Client: Which surface of the target does this nanobody cover?

Consultant: It covers a mostly helical patch of the UPF0122 protein E7606_02690, from an Oscillospiraceae bacterium, where leucine and aromatic side chains are bordered by charged ones. All structures and binding effects here are computed, not measured.

Client: The target sequence is: MFEKDVKELSLLLDFYGELLSERKQSVLALYYNEDFSLAEIADEIGISRQGARELIKKAEEELRHFEEKLGLVERFEEAKHRIATIRTLGEEKSLPRELTAEIEALAALFK

The starting nanobody is: QVQLVESGGGLVQPGRSLRLSCAASGYDISNLVMAWYRQAPGKQRELVASIAGNGDAVYADSVKGRFTISRDNGKNTVYLQMNSLKPEDTAVYYCNVMFSNYWGQGTQVTVSS

The predicted pose of the binder on its target:
Amino acid sequence: MFEKDVKELSLLLDFYGELLSERKQSVLALYYNEDFSLAEIADEIGISRQGARELIKKAEEELRHFEEKLGLVERFEEAKHRIATIRTLGEEKSLPRELTAEIEALAALFK
Amino acid sequence: QVQLVESGGGLVQPGRSLRLSCAASGYDISNLVMAWYRQAPGKQRELVASIAGNGDAVYADSVKGRFTISRDNGKNTVYLQMNSLKPEDTAVYYCNVMFSNYWGQGTQVTVSS
């Protein structure tokens, strides 16, 4: 198993985790959230260590495939970036209080 | 705001097909990611399929190969073609704008012999 961007995987799971089978969801949770080793996962679900490795790899590949098709993580990150830019410009331009409040309310939706 | 109305549900025998429709009004959904969810009695609502504005789609493992989500942006409508239906597909099916509170009322699909 090669090193993964844990932050990217967390977002992929937030958006697409429900599309995975329950077994794949459980294995990813054990591996990334519970910090189980491959050996511990294998013991937990009753398969070989190599089987656990392949199941994790397949689940990760499916999550990336979902993002390739739907692009929701990319849209979310782009929206956060644009809101941050708008907030910065609003501070530089000393925008009216009502507009600043709406910008902050919008930013709060993307925490 | 956005209103979503599902239709096309019914009672069918195992192995048969149904096509669900989700008509949207009040907003153009062409660039939105749309989804079908389902909820069986006593179960949590689960994601079945999602479709991007360009028509690219993804599916839950339980329906892959049997269900096809599609859209007609000219009619502001999303579809779910359900083939090879099984009793475990019995549920209320809901249309949703993903990551929003915009849901339809649901349409019942019952698969029994």

With residues numbered sequentially along each chain, not by an antibody scheme, what does V33->W do in the binder's CDR1?

Consultant: Predicted affinity decreases sharply. V33 rests against target L72, whereas the tryptophan variant has no reliable binding pose. The bulky indole may not fit there.

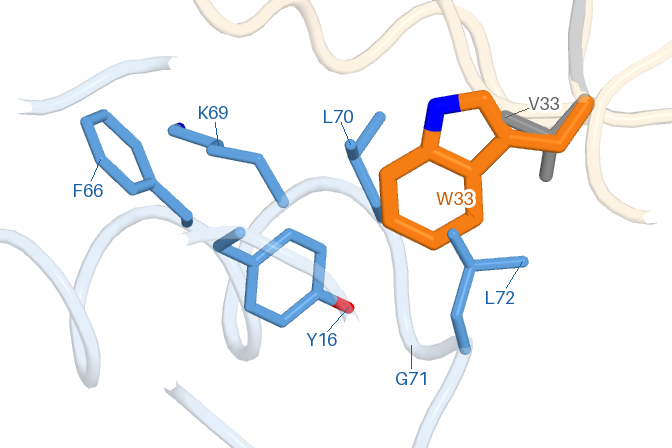
V33->W overlaid on the earlier pose near target L70 and L72, with the old side chain gray, the new one orange and target residues blue. In every panel, a dashed line is a polar contact in that particular model; the discussion ignores those that don't recur across predictions.

Client: And V33->L?

Consultant: This too is predicted to weaken binding greatly. Valine's contact with target L72 gives way to an uncertain placement of the whole binder. Leucine is also hydrophobic, so its length or different branching is the likely problem.

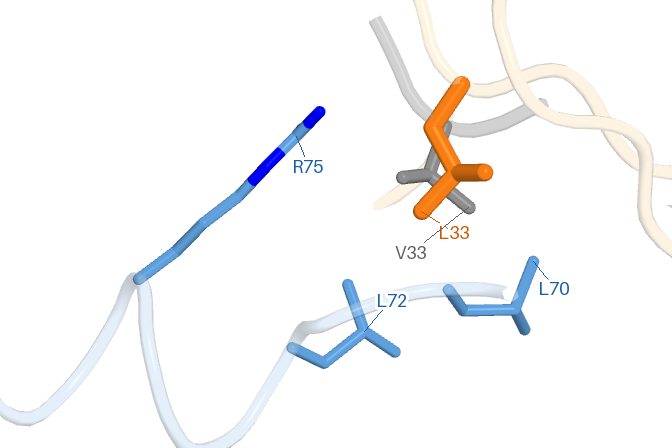
V33->L with target L70, L72 and R75.

Client: What about N31->S, also in CDR1?

Consultant: Predicted affinity is essentially unchanged. Both residues hydrogen-bond to target R75 through their backbone, which probably explains why the side chain matters little. The parent sequence keeps N31.

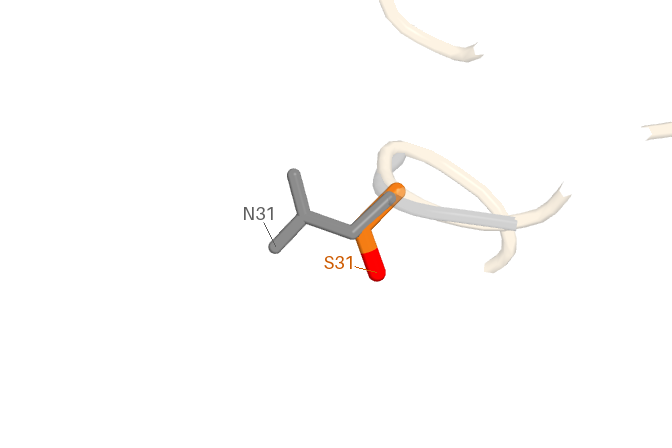
Close-up of N31->S in the binder.

Client: How does V33->E fare?

Consultant: The modelled interface deteriorates severely, and no dependable pose emerges. A carboxylate is a poor replacement for valine beside the nonpolar target L72. All three replacements are larger than valine, suggesting a tight space, so V33 stays.

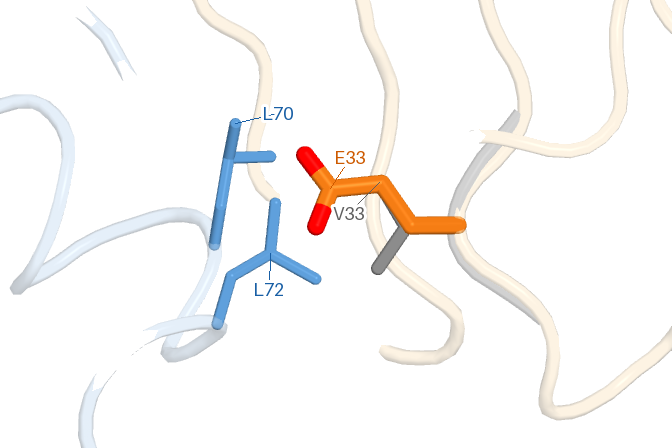
V33->E overlaid on the earlier pose, with target L70 and L72.

Client: What happens with S50->L in CDR2?

Consultant: The modelled interface improves. Serine touches target L70, while leucine keeps that contact and reaches Y16 too. A larger nonpolar side chain plausibly fills this hydrophobic patch better, even though binder A52 loosens from target L70 and binder M98 from target L72. L50 joins the parent sequence.

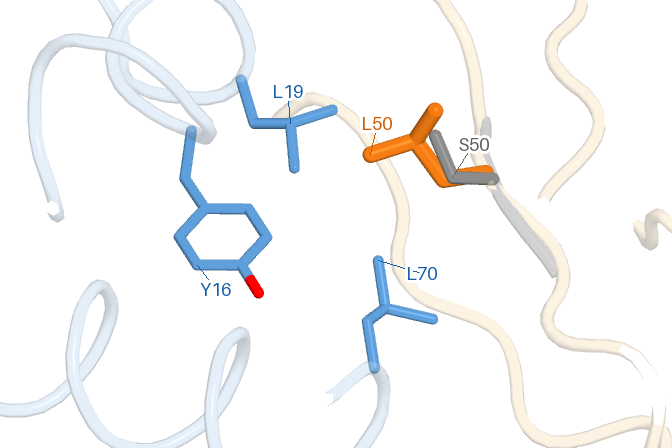
S50->L with target Y16, L19 and L70.

Client: And F99->K in CDR3?

Consultant: The modelled interaction is about as strong as before. Phenylalanine lies against target F15 and L72; lysine gives these up for a salt bridge with D14. Binder M98 meanwhile settles against F15 and L72, perhaps compensating. F99 is retained.

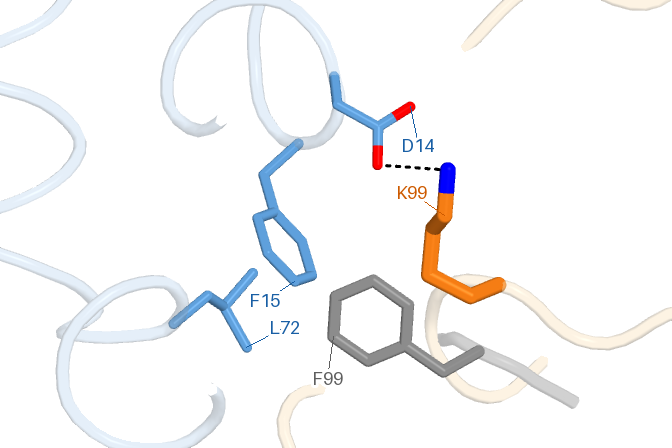
F99->K with target D14, F15 and L72.

Client: What does Y59->R do in CDR2?

Consultant: It leaves predicted affinity about level. Either side chain only grazes target L19 and F66, so the position seems peripheral. Binder D61 gains a contact with target L20 without evident benefit, and Y59 stays.

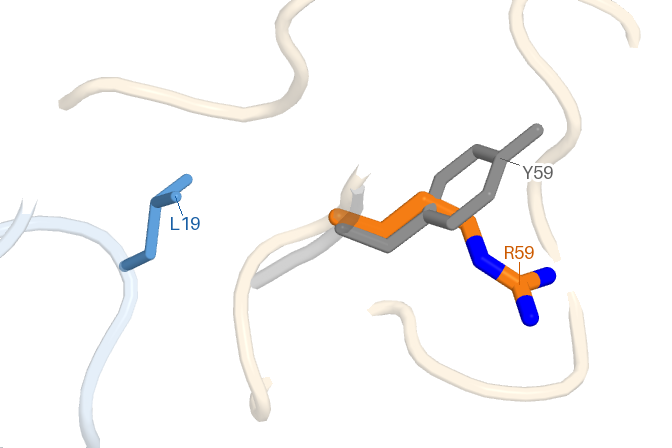
Y59->R with target L19.

Client: How about I51->R in the same loop?

Consultant: That substitution is predicted to weaken binding. Isoleucine brushes target L70, but arginine makes no lasting contact, and binder D61 loses its hydrogen bond to the backbone of target S21. The effect may be indirect, through the shape of the loop.

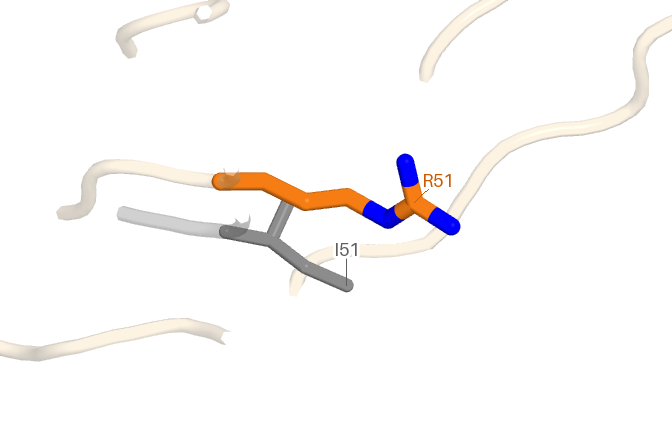
Close-up of I51->R in the binder.

Client: What comes of V58->H, also in CDR2?

Consultant: The modelled interaction gets much weaker. V58 nestles among target L19, F66, K69 and L70, and with histidine the binder has no convincing pose. A larger, more polar ring probably suits this mostly nonpolar hollow poorly.

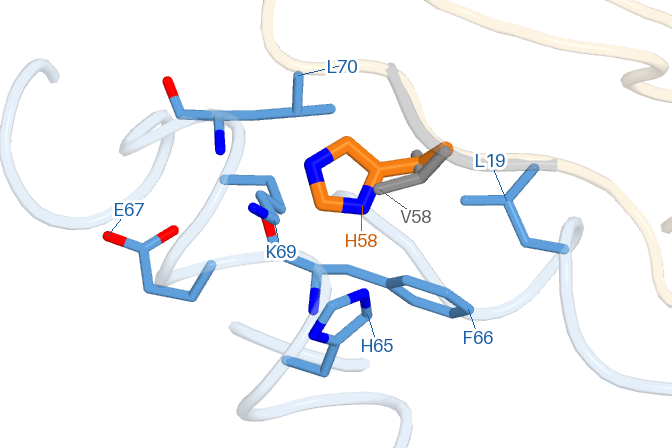
V58->H overlaid on the earlier pose, with target L19, F66, K69 and L70.

Client: And A52->E in CDR2?

Consultant: Predicted affinity decreases steeply. In the parent sequence, alanine sits just within reach of target K69 and L70. Glutamate might seem a good partner for that lysine, yet the complex no longer takes a trustworthy arrangement. There may be little room for a long, charged side chain.

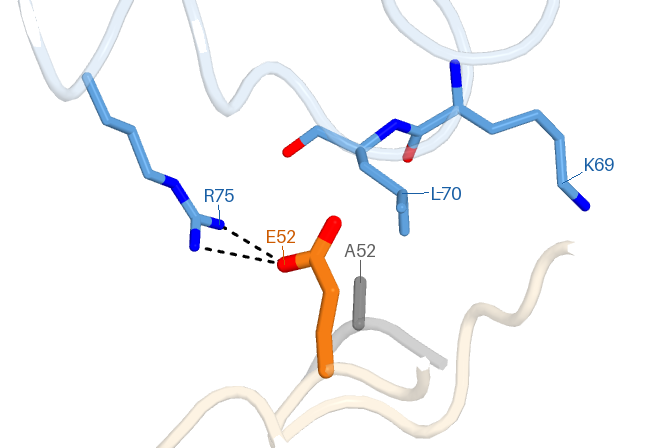
A52->E with target K69, L70 and R75.

Client: What does the trial with I51->L show?

Consultant: The modelled interface deteriorates. The light touch on target L70 disappears, as do binder D61's hydrogen bonds to the backbone of target L19 and S21. Since leucine and arginine both fall short, isoleucine's particular shape may support CDR2, though the contacts don't establish that. I51 stays.

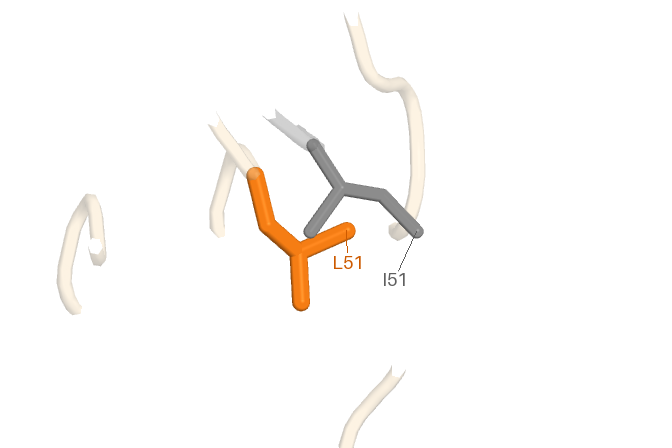
Close-up of I51->L in the binder.

Client: How does F99->I compare?

Consultant: Predicted binding hardly changes. Isoleucine keeps phenylalanine's contact with target F15 but loses L72, which binder M98 picks up. An aromatic ring appears dispensable here, although the parent sequence keeps it.

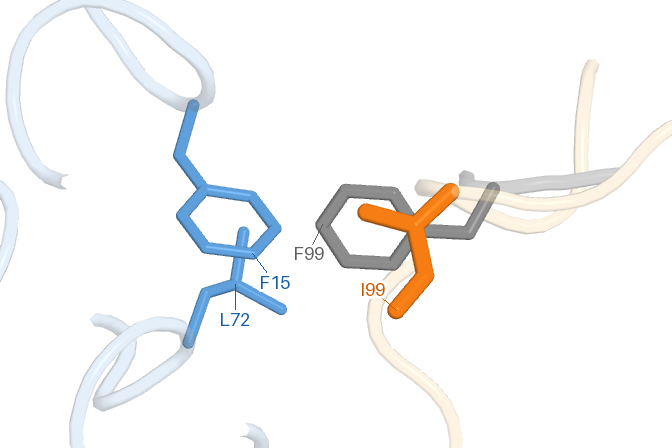
F99->I with target F15 and L72.

Client: What about its CDR3 neighbour, with M98->F?

Consultant: The modelled interaction gets stronger. Methionine only skims target F15, whereas phenylalanine presses against both F15 and L72, and its broad, rigid ring probably covers them better. In the binder's framework, Y37 gains a hydrogen bond to target E18, while A60 loses its contact with L19 and D61 its hydrogen bonds to the backbone of L19 and S21. Those bonds therefore seem expendable. F98 is carried forward alongside L50.

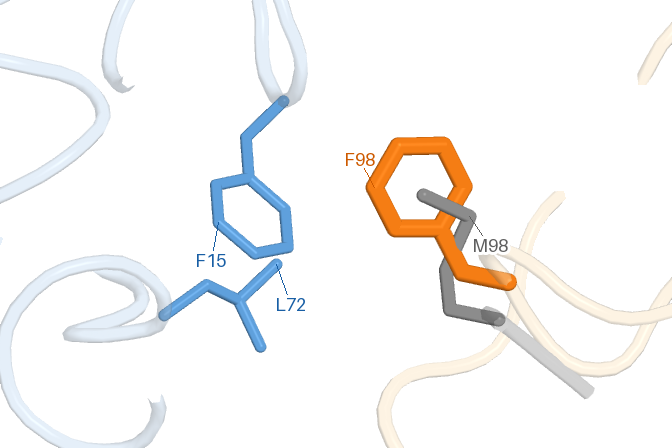
M98->F with target F15 and L72.

Client: With F98 in place, what does F99->K do?

Consultant: Again, predicted affinity holds steady. Lysine preserves the contact with target F15 and adds a hydrogen bond to the backbone of D14. That bond may bring little because it must compete with water. F99 remains.

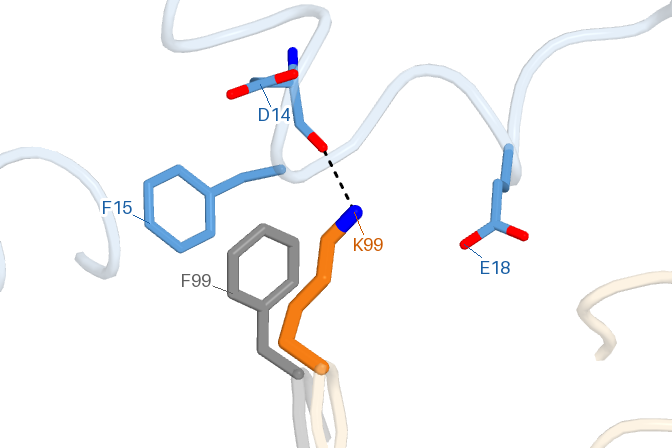
F99->K with target D14, F15 and E18.

Client: And A57->G in CDR2?

Consultant: The modelled interface is neither clearly better nor worse. Alanine's faint contact with target K69 vanishes with glycine, suggesting that the methyl group contributes little. The parent sequence keeps A57.

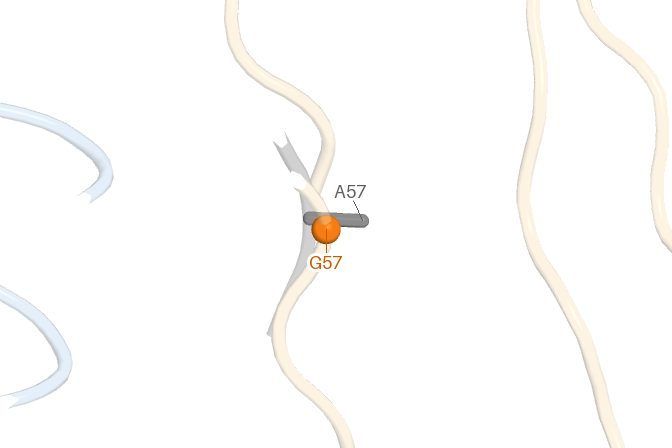
Close-up of A57->G in the binder.

Client: What is the result of A52->R?

Consultant: It is predicted to weaken binding drastically. Alanine fits at the edge of target K69 and L70, but arginine leaves the binder without a credible pose. Glutamate does the same with the opposite charge, so bulk or the burial of any charge is a likelier cause than its sign.

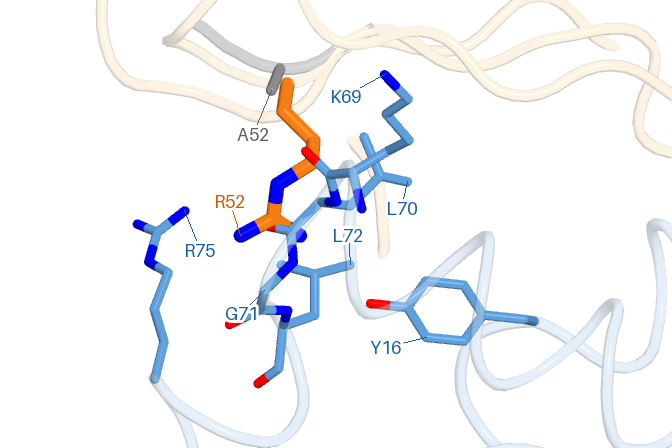
A52->R overlaid on the earlier pose, with target K69, L70, L72 and R75.

Client: Which design comes out best overall?

Consultant: The one combining S50->L and M98->F. Its predicted affinity increases greatly over the start, although the modelled interface is only moderately certain. Its sequence is: QVQLVESGGGLVQPGRSLRLSCAASGYDISNLVMAWYRQAPGKQRELVALIAGNGDAVYADSVKGRFTISRDNGKNTVYLQMNSLKPEDTAVYYCNVFFSNYWGQGTQVTVSS

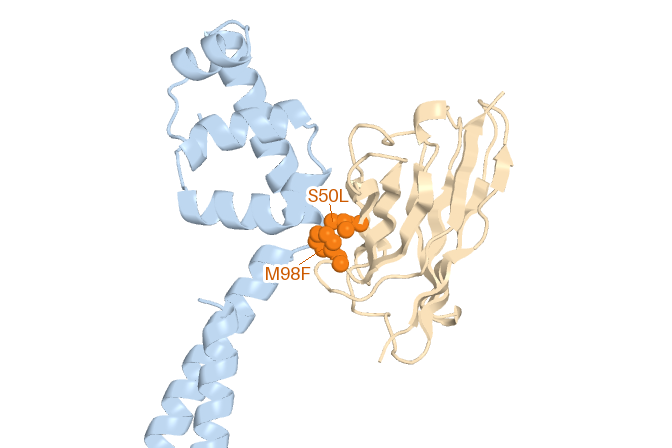
The final complex, with the target pale blue, the binder pale orange and side chains that differ from the start as orange spheres.

Client: So what does this target want from a binder?

Consultant: The predictions favor closely fitted hydrophobic side chains. Binder L50, which ends up against target L19 and L70, and F98, against F15 and L72, supply nonpolar bulk. Compact valines suit position 33, beside target L72, and position 58, among L19, F66, K69 and L70. Position 52 does best as alanine and 51 as isoleucine.

Around this core, binder L47 touches target E18 and L19, Y37 hydrogen-bonds to E18, and D56 lies against K69. Binder D61 forms a salt bridge with target K24 but sits near the like-charged E62. No trial varies these binder residues, so their individual worth is unknown.

Binder positions 31, 57, 59 and 99 tolerate the substitutions tried, with no predicted gain. The predictions argue against larger or charged side chains at 33 and 52, histidine at 58, and even a conservative swap to leucine at 51.